# Notebook: a nanobody against a STAS domain-containing protein

The surface covered by the binder is mostly helical, with a short loop at one edge. Much of it is greasy, built from isoleucine, leucine, valine and alanine side chains. Threonine and serine add small polar spots, and a histidine and an arginine supply polarity and charge on one side. It belongs to a STAS domain-containing protein from Dactylosporangium. The binder is a nanobody, a single antibody domain that reaches its target mainly through three loops, CDR1, CDR2 and CDR3.

Structures and binding effects alike were computed by a prediction model; none was measured at the bench.

Target sequence: MGSDLTADREVTRGGPGPVRVTVRLRGLVDLGTQPILERALDEALAVRDVGEIEVDLSGLTLLDSTGIATILHAYRRGATRHIRVRAHGSTGMVHRVLDITGVLAVLTAED

Starting binder sequence: EVQLVESGGGLVQAGGSLRLSCVASGINIDGKILAWYRQPPGNERDWVATIVGDLTLYADSVKGRFTVSRDNAKNTLYLQMNSLEPEDTATYYCWDINSDIWGQGTLVTVSS

In silico complex, binder last:
Amino acid sequence: MGSDLTADREVTRGGPGPVRVTVRLRGLVDLGTQPILERALDEALAVRDVGEIEVDLSGLTLLDSTGIATILHAYRRGATRHIRVRAHGSTGMVHRVLDITGVLAVLTAED
Amino acid sequence: EVQLVESGGGLVQAGGSLRLSCVASGINIDGKILAWYRQPPGNERDWVATIVGDLTLYADSVKGRFTVSRDNAKNTLYLQMNSLEPEDTATYYCWDINSDIWGQGTLVTVSS
Repeated sequence: MGSDLTADREVTRGGPGPVRVTVRLRGLVDLGTQPILERALDEALAVRDVGEIEVDLSGLTLLDSTGIATILHAYRRGATRHIRVRAHGSTGMVHRVLDITGVLAVLTAED
Repeated sequence: EVQLVESGGGLVQAGGSLRLSCVASGINIDGKILAWYRQPPGNERDWVATIVGDLTLYADSVKGRFTVSRDNAKNTLYLQMNSLEPEDTATYYCWDINSDIWGQGTLVTVSS
């Protein structure tokens, strides 16, 4: 009803692993909604003691070049602080775009 | 009509360098997602590098040796290849995701 993109954050603490933040995206990412995505990733990176950020793409129907760049900027910023930024759950055209651009390989890499 | 034309391939000895060019026409490459792929003899095309806005991504096998860049004024994508190895021998293609258009390729042969 409001924005064409929603981003929901879940913080997981207390386990044996690092603090993990999951950012669940629903809708579409384009020039108009990019600020919503950017804010969500900035907030995830700002979570105290965060070591992993998982971006759940399963609810996305569109991810354009501005959205891909936004996620990759978060990936790079995380890497300088030893925060692993990954993505999962892409389907359909979003998955194809991430796959054929090589972005999927970067964002799904295992240790 | 969208066209991508690669050039700069050739024969080079291991340890050498080459710069490939991909000149685009019929599209403006500014802001587009563009990639380099390569097809080694007898094999499938493999992803090499992608440029998204001001960001660059590389396959592990070329990271640190290859640099992708673009010159928007010349509507041209570049691939600087340093420290070349025989395993880099392939036909190199540039590719535009939006048009799904590939260039004709330029052959790079790295001899030992």

Residues are numbered sequentially along each chain. In the starting model, the binder's Ile33 (CDR1) lay against the target's Ser65, Ile68 and Thr101. In CDR2, Val52 met Ile68 and Ala69, Leu55 covered Leu72, His73 and Arg76, and Leu57 sat against Val103 and Val106. Thr50 touched Thr101 and hydrogen-bonded to its backbone, while the binder's own backbone at Thr56 hydrogen-bonded to Arg76. From the framework, Tyr37 and Trp47 hydrogen-bonded to the backbone of Ile100 and Thr101 respectively, and Trp47 also rested on Thr101 and Gly102. In CDR3, Trp95 met Ile100 and Thr101, and Ile97 met Val97 and Thr101.

Each trial below was compared with the running best, which at first was this starting design.

## Trial 1: I33H

Per the model, I33H probably lowers affinity for the target. The starting design remained the running best. Ile33 had filled a mostly greasy patch between Ser65, Ile68 and Thr101 of the target. The model could not place His33 reliably, so its contacts cannot be read. A likely reason for the predicted loss is that histidine is more polar than isoleucine and suits Ile68 less well.

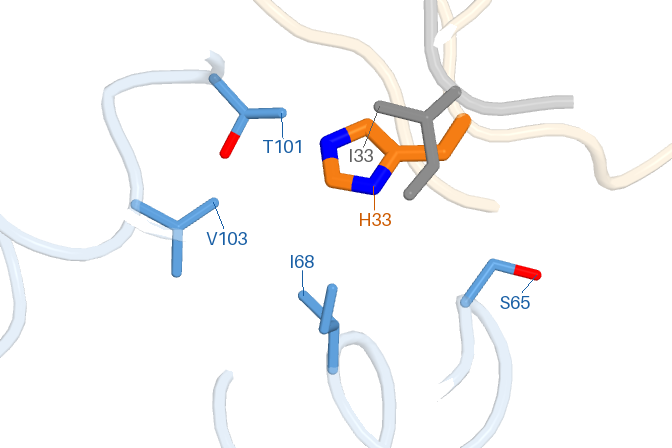
I33H in close-up, with the old side chain gray, the new one orange, and the target's Ser65, Ile68, Thr101 and Val103 blue. These views use one predicted model apiece and draw its polar contacts as dashes; the text goes by what most predictions agree on, which may be fewer bonds.

## Trial 2: I97R

Provided I97R is present, the binder's hold on the target is predicted to stay about the same. The substitution was not carried forward. Ile97, in CDR3, had touched the target's Val97 and Thr101. Arg97 kept the contact with Val97 but not the one with Thr101. Arginine's long carbon chain may make up for part of the lost greasy surface, leaving little net change.

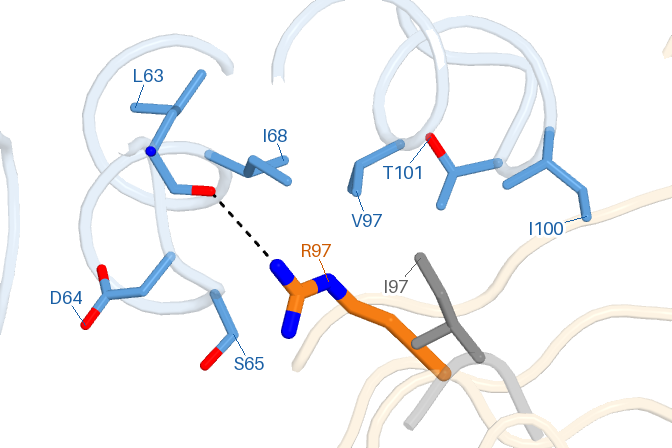
I97R in close-up, with the target's Leu63, Asp64, Ser65, Ile68, Val97, Ile100 and Thr101.

## Trial 3: D54L

Now, when it comes to D54L, predicted binding to the target gets worse. The running best kept Asp54. This CDR2 residue had only a marginal contact with the target's His73, and the replacement leucine had no dependable position in the model. The substitution removed a negative charge beside a polar part of the target, where His73 and Arg76 lie. That may account for the predicted loss, though the original contact was slight.

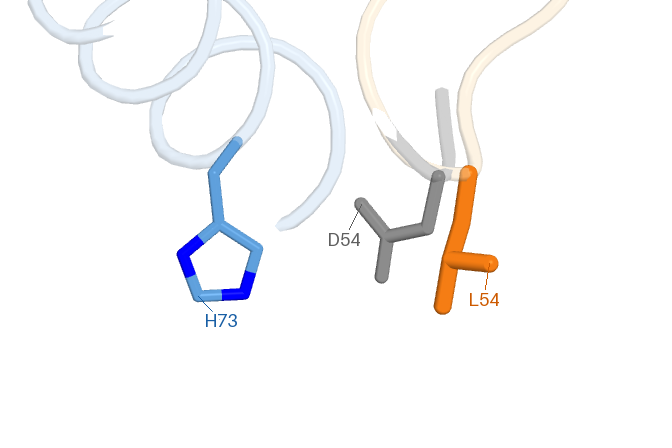
D54L in close-up, with the target's His73.

## Trial 4: T50S and L57F

The binding outlook for T50S with L57F: likely negative. Neither substitution was kept. Thr50 had touched Thr101 of the target and hydrogen-bonded to its backbone, while Leu57 had lain against Val103 and Val106. Neither new side chain could be placed with any certainty. Serine is smaller than threonine and phenylalanine is bulkier than leucine, so either fit could have suffered. The trial does not show which change did the harm.

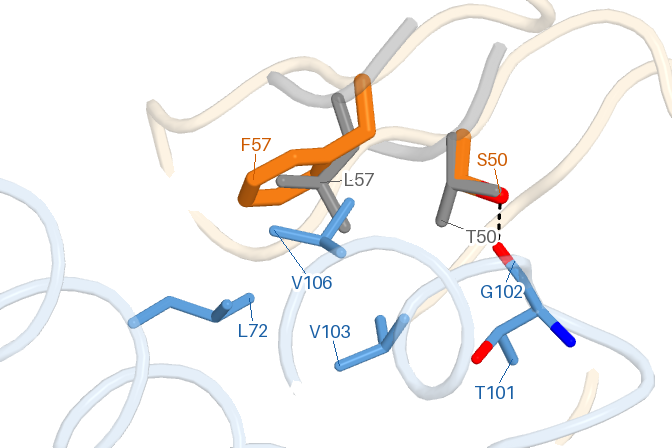
T50S and L57F in close-up, with the target's Leu72, Thr101, Gly102, Val103 and Val106.

## Trial 5: T50N

Per the model, T50N probably lowers affinity for the target. Thr50 therefore stayed in the running best. Here position 50 was changed alone, putting at risk the same side-chain hydrogen bond to the backbone of the target's Thr101. The placement of Asn50 was too uncertain to say whether any bond survived. Asparagine can also form hydrogen bonds, so polarity alone does not seem to be enough; its larger size may fit less well.

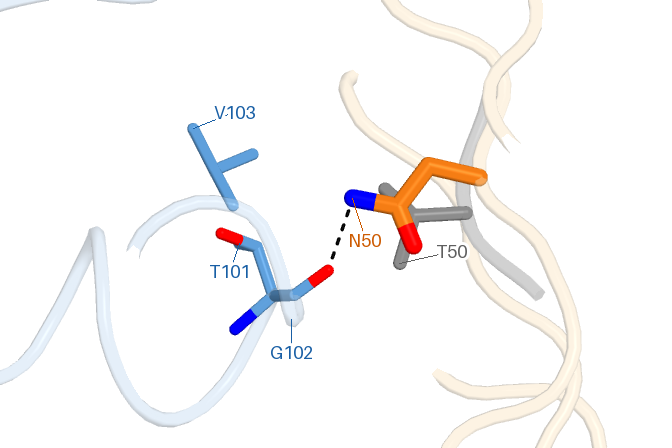
T50N in close-up, with the target's Thr101, Gly102 and Val103.

## Trial 6: I33M

Provided I33M is present, the binder's hold on the target is predicted to tighten. The substitution was carried forward, and Met33 joined the running best. It touched the same three target residues as Ile33 had: Ser65, Ile68 and Thr101. The contacts therefore do not explain the gain. Methionine does keep the greasy character that histidine lacked here, and its longer, more flexible side chain may settle better on this patch.

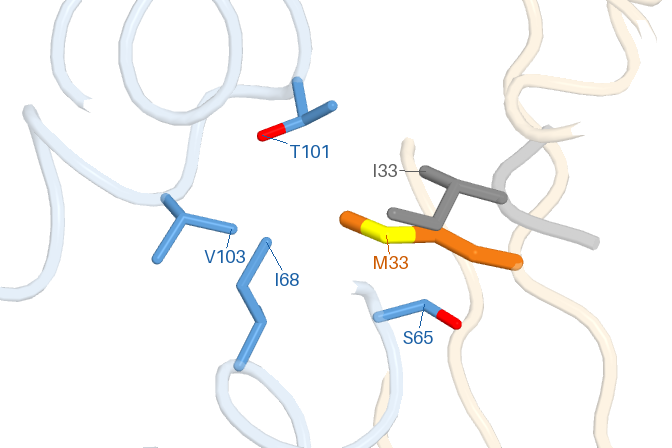
I33M in close-up, with the target's Ser65, Ile68, Thr101 and Val103.

## Trial 7: L55F and L57G

Now, when it comes to L55F with L57G, predicted binding to the target gets far worse. Both leucines were retained. Leu55 had covered the target's Leu72, His73 and Arg76, and Leu57 had met Val103 and Val106. Neither replacement had a trustworthy position in the model. Glycine has no side chain with which to cover the two valines, a plausible source of loss. The larger Phe55 may have contributed too, and the pair cannot be separated.

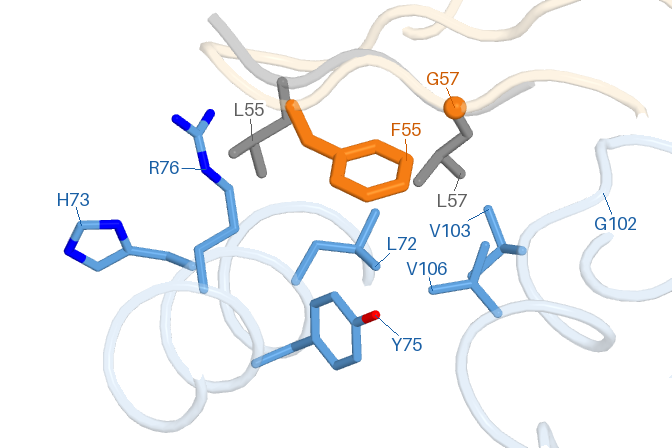
L55F and L57G in close-up, with the target's Leu72, His73, Tyr75, Arg76, Gly102, Val103 and Val106.

## Trial 8: V52Q and L57D

The binding outlook for V52Q with L57D: likely strongly negative. The running best did not change. In it, Val52 rested on the target's Ala69, and Leu57 again covered Val103 and Val106. The modelled positions of Gln52 and Asp57 were both unreliable. The likely problem is polarity, since the pair put an amide and a negative charge where two greasy side chains had met greasy target residues. The share owed to each is unknown.

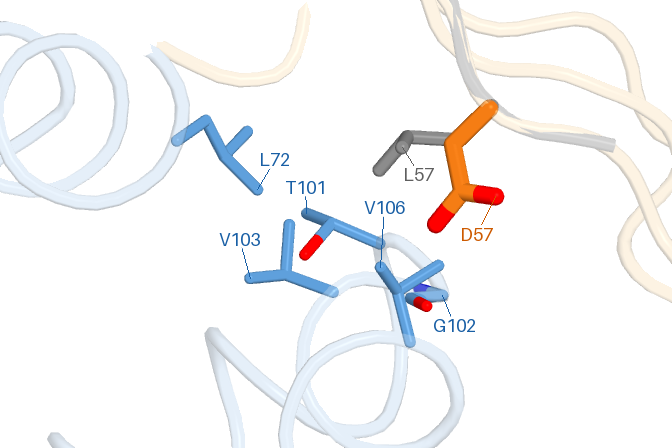
L57D in close-up, laid onto the earlier design's pose, with the target's Leu72, Thr101, Gly102, Val103 and Val106.

## Trial 9: M33T

Per the model, M33T probably lowers affinity for the target. Met33 stayed in place. It had been in contact with the target's Ser65, Ile68 and Thr101, whereas Thr33 could not be positioned with confidence. Threonine is shorter and more polar than methionine, so it probably covers Ile68 less well. Like I33H, this substitution made position 33 more polar, and the predicted direction was the same.

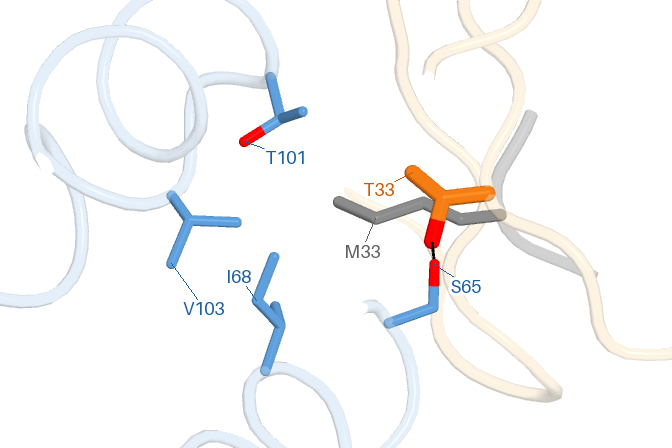
M33T in close-up, with the target's Ser65, Ile68, Thr101 and Val103.

## Trial 10: N98S

Provided N98S is present, the binder's hold on the target is predicted to remain about as it was. Asn98 was kept. This CDR3 residue had made only a glancing contact with the target's Ser65, and Ser98 made no lasting one. With so little interaction there to begin with, a small polar replacement had little to lose.

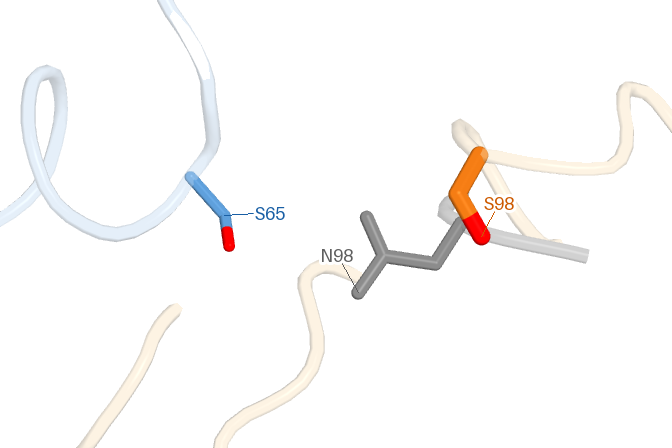
N98S in close-up, with the target's Ser65.

## Trial 11: N98E

Now, when it comes to N98E, predicted binding to the target stays roughly where it was. The running best again kept Asn98. The slight contact with the target's Ser65 gave way to no consistent contact from Glu98. In this version of the binder, a longer, negatively charged side chain brought no predicted benefit, perhaps because it found no stable partner.

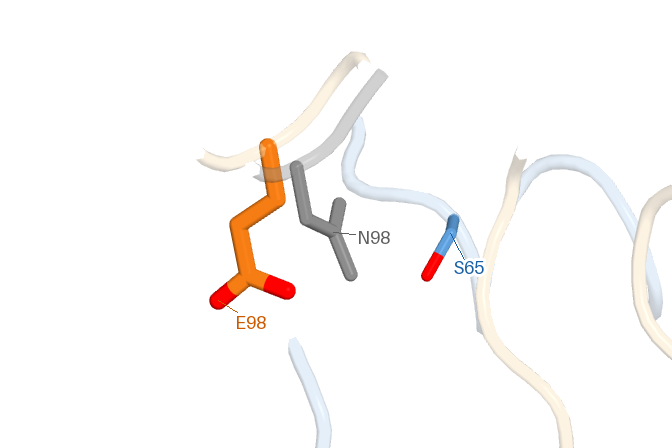
N98E in close-up, with the target's Ser65.

## Trial 12: M33Y and L55Y

The binding outlook for M33Y with L55Y: likely strongly negative. Met33 and Leu55 both stayed. Met33 had touched the target's Ser65, Ile68 and Thr101, and Leu55 had covered Leu72, His73 and Arg76. The model gave no dependable position for either tyrosine. Two bulky aromatic rings, each with a polar hydroxyl, may suit these sites less well than flexible, greasy side chains. Which tyrosine cost more cannot be told.

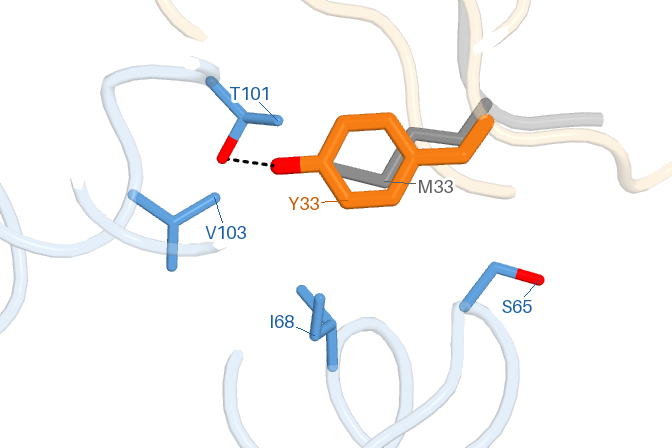
M33Y in close-up, with the target's Ser65, Ile68, Thr101 and Val103.

## Trial 13: K32H and W95E

Per the model, K32H with W95E probably boosts affinity for the target. Both substitutions were carried forward. Position 32, in CDR1, had no lasting target contact before or after. In CDR3, Trp95 had lain against the target's Ile100, while Glu95 only grazed it. Meanwhile the unchanged Asn98 gained a hydrogen bond to the target's Ser65. That new bond may help to offset the lost tryptophan contact, but the trial does not show which substitution brought it about.

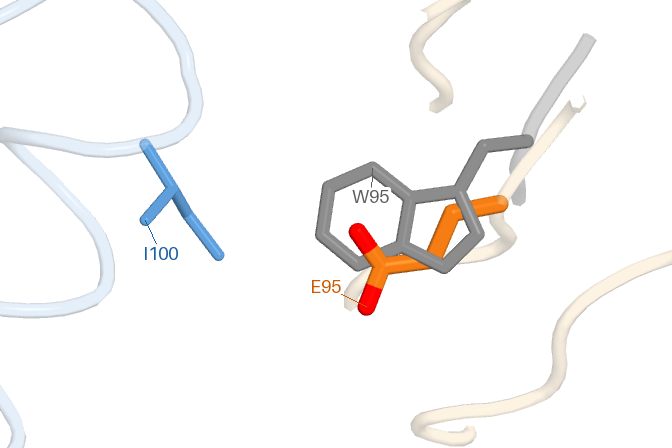
W95E in close-up, with the target's Ile100.

## Trial 14: N98D

Provided N98D is present, the binder's hold on the target is predicted to tighten markedly. Asp98 entered the running best. Asn98 had hydrogen-bonded to the target's Ser65, and Asp98 did the same, so the contacts do not explain so large a gain. The substitution added a negative charge, but charge alone is a doubtful explanation: Glu98 had made little difference in an earlier version of the binder. Aspartate's shorter side chain may matter as well.

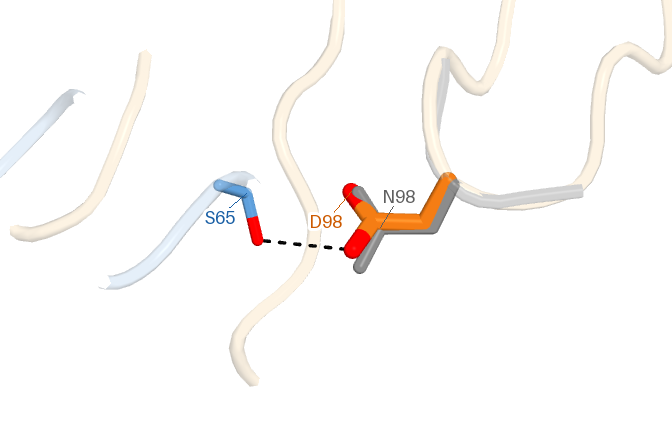
N98D in close-up, with the target's Ser65.

## Trial 15: E95I

Now, when it comes to E95I, predicted binding to the target gets worse. Glu95 was retained. It had only skimmed the target's Ile100, whereas Ile95 rested firmly against it. The modelled contact grew while the predicted binding fell, so contact with Ile100 cannot be what decides this position. The loss of glutamate's negative charge may matter more, though the contacts show no partner for it.

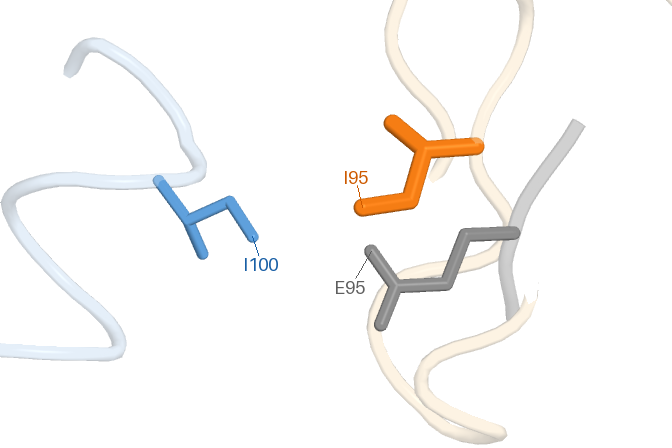
E95I in close-up, with the target's Ile100.

## Trial 16: G53E and L55I

The binding outlook for G53E with L55I: likely positive. Both substitutions were carried forward. Gly53, in CDR2, had made no lasting target contact; Glu53 lay against the target's Ala69 and hydrogen-bonded to His73. Ile55 kept all of Leu55's contacts, with Leu72, His73 and Arg76. The neighboring Asp54 gave up a hydrogen bond to His73 and formed a salt bridge with Arg76. These added polar and charged contacts plausibly underlie the gain, although the two substitutions were not tested apart.

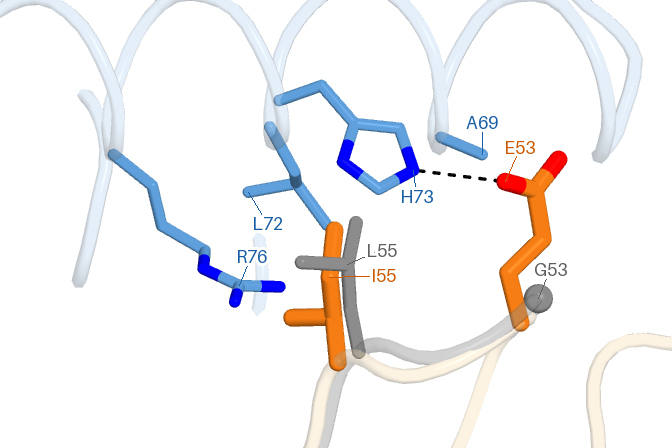
G53E and L55I in close-up, with the target's Ala69, Leu72, His73 and Arg76.

## Trial 17: E53K

Per the model, E53K probably lowers affinity for the target by a wide margin. The running best kept Glu53. Lys53 still touched the target's Ala69 but lost the hydrogen bond to His73. Asp54 returned to hydrogen-bonding with His73, and its salt bridge with Arg76 disappeared. A likely reason is charge: lysine puts a positive group near the target's positive Arg76, where glutamate had put a negative one.

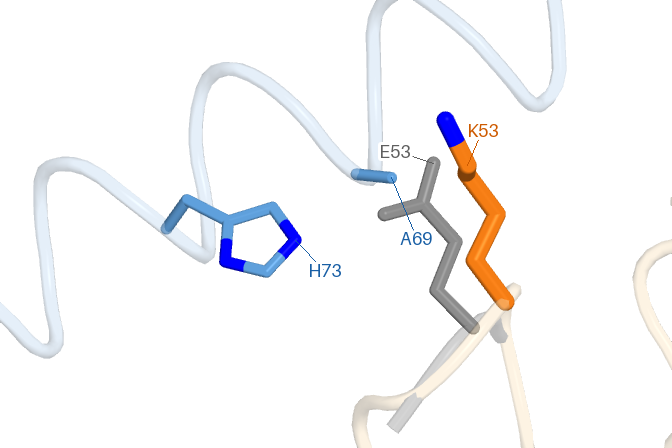
E53K in close-up, with the target's Ala69 and His73.

## The overall best design

The best design overall was the one reached in trial 16. It carries K32H, I33M, G53E, L55I, W95E and N98D, and its predicted binding is far better than that of the starting design.

Final binder sequence: EVQLVESGGGLVQAGGSLRLSCVASGINIDGHMLAWYRQPPGNERDWVATIVEDITLYADSVKGRFTVSRDNAKNTLYLQMNSLEPEDTATYYCEDIDSDIWGQGTLVTVSS

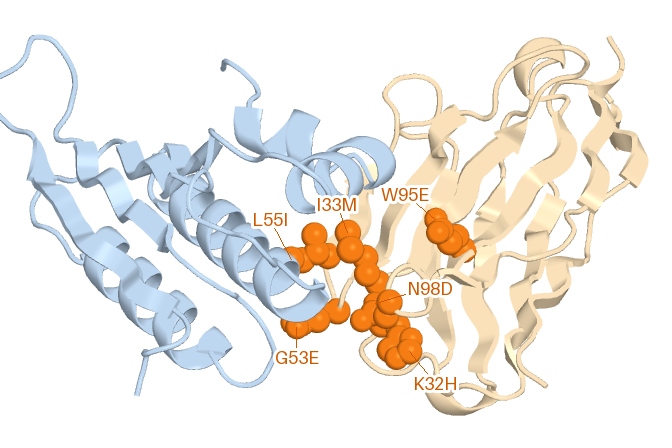
The whole final complex, with the target pale blue, the binder pale orange, and the side chains that differ from the start shown as orange spheres.

## What this target wants from a binder

The predictions favor a greasy center with acidic residues placed around it. At position 33, facing the target's Ser65, Ile68 and Thr101, methionine did best. Isoleucine was workable, and histidine and threonine were each predicted to be worse. Tyrosine also fared badly, but only alongside a second substitution.

In CDR2, the predictions favor keeping Thr50, whose side chain bonds to the backbone of the target's Thr101. Asparagine was worse alone, and serine was worse in a pair. Leucine at 57 suits Val103 and Val106; phenylalanine, glycine and aspartate all appeared in losing pairs, so the case against each is suggestive rather than settled. At 55, leucine and isoleucine both cover Leu72, His73 and Arg76, while the aromatic replacements appeared only in losing pairs. Val52 looks worth keeping beside Ala69, again on paired evidence.

Near His73 and Arg76, negative charge is favored. Glu53 was far better than Lys53 in the predictions, and Asp54 was better than leucine. A positive charge at 53 is the clearest thing to avoid here.

In CDR3, aspartate at 98, bonded to Ser65, brought a large predicted gain over asparagine. Serine and glutamate were neutral there, but in an earlier version of the binder. Glutamate at 95 was favored over isoleucine despite touching the target less; its advantage over tryptophan was seen only together with K32H. Position 97 seems more forgiving, since arginine matched isoleucine.

The broader lesson is that more contact did not always mean better predicted binding. The character of a side chain, and its effect on its neighbors, deserves as much attention as the surface it covers.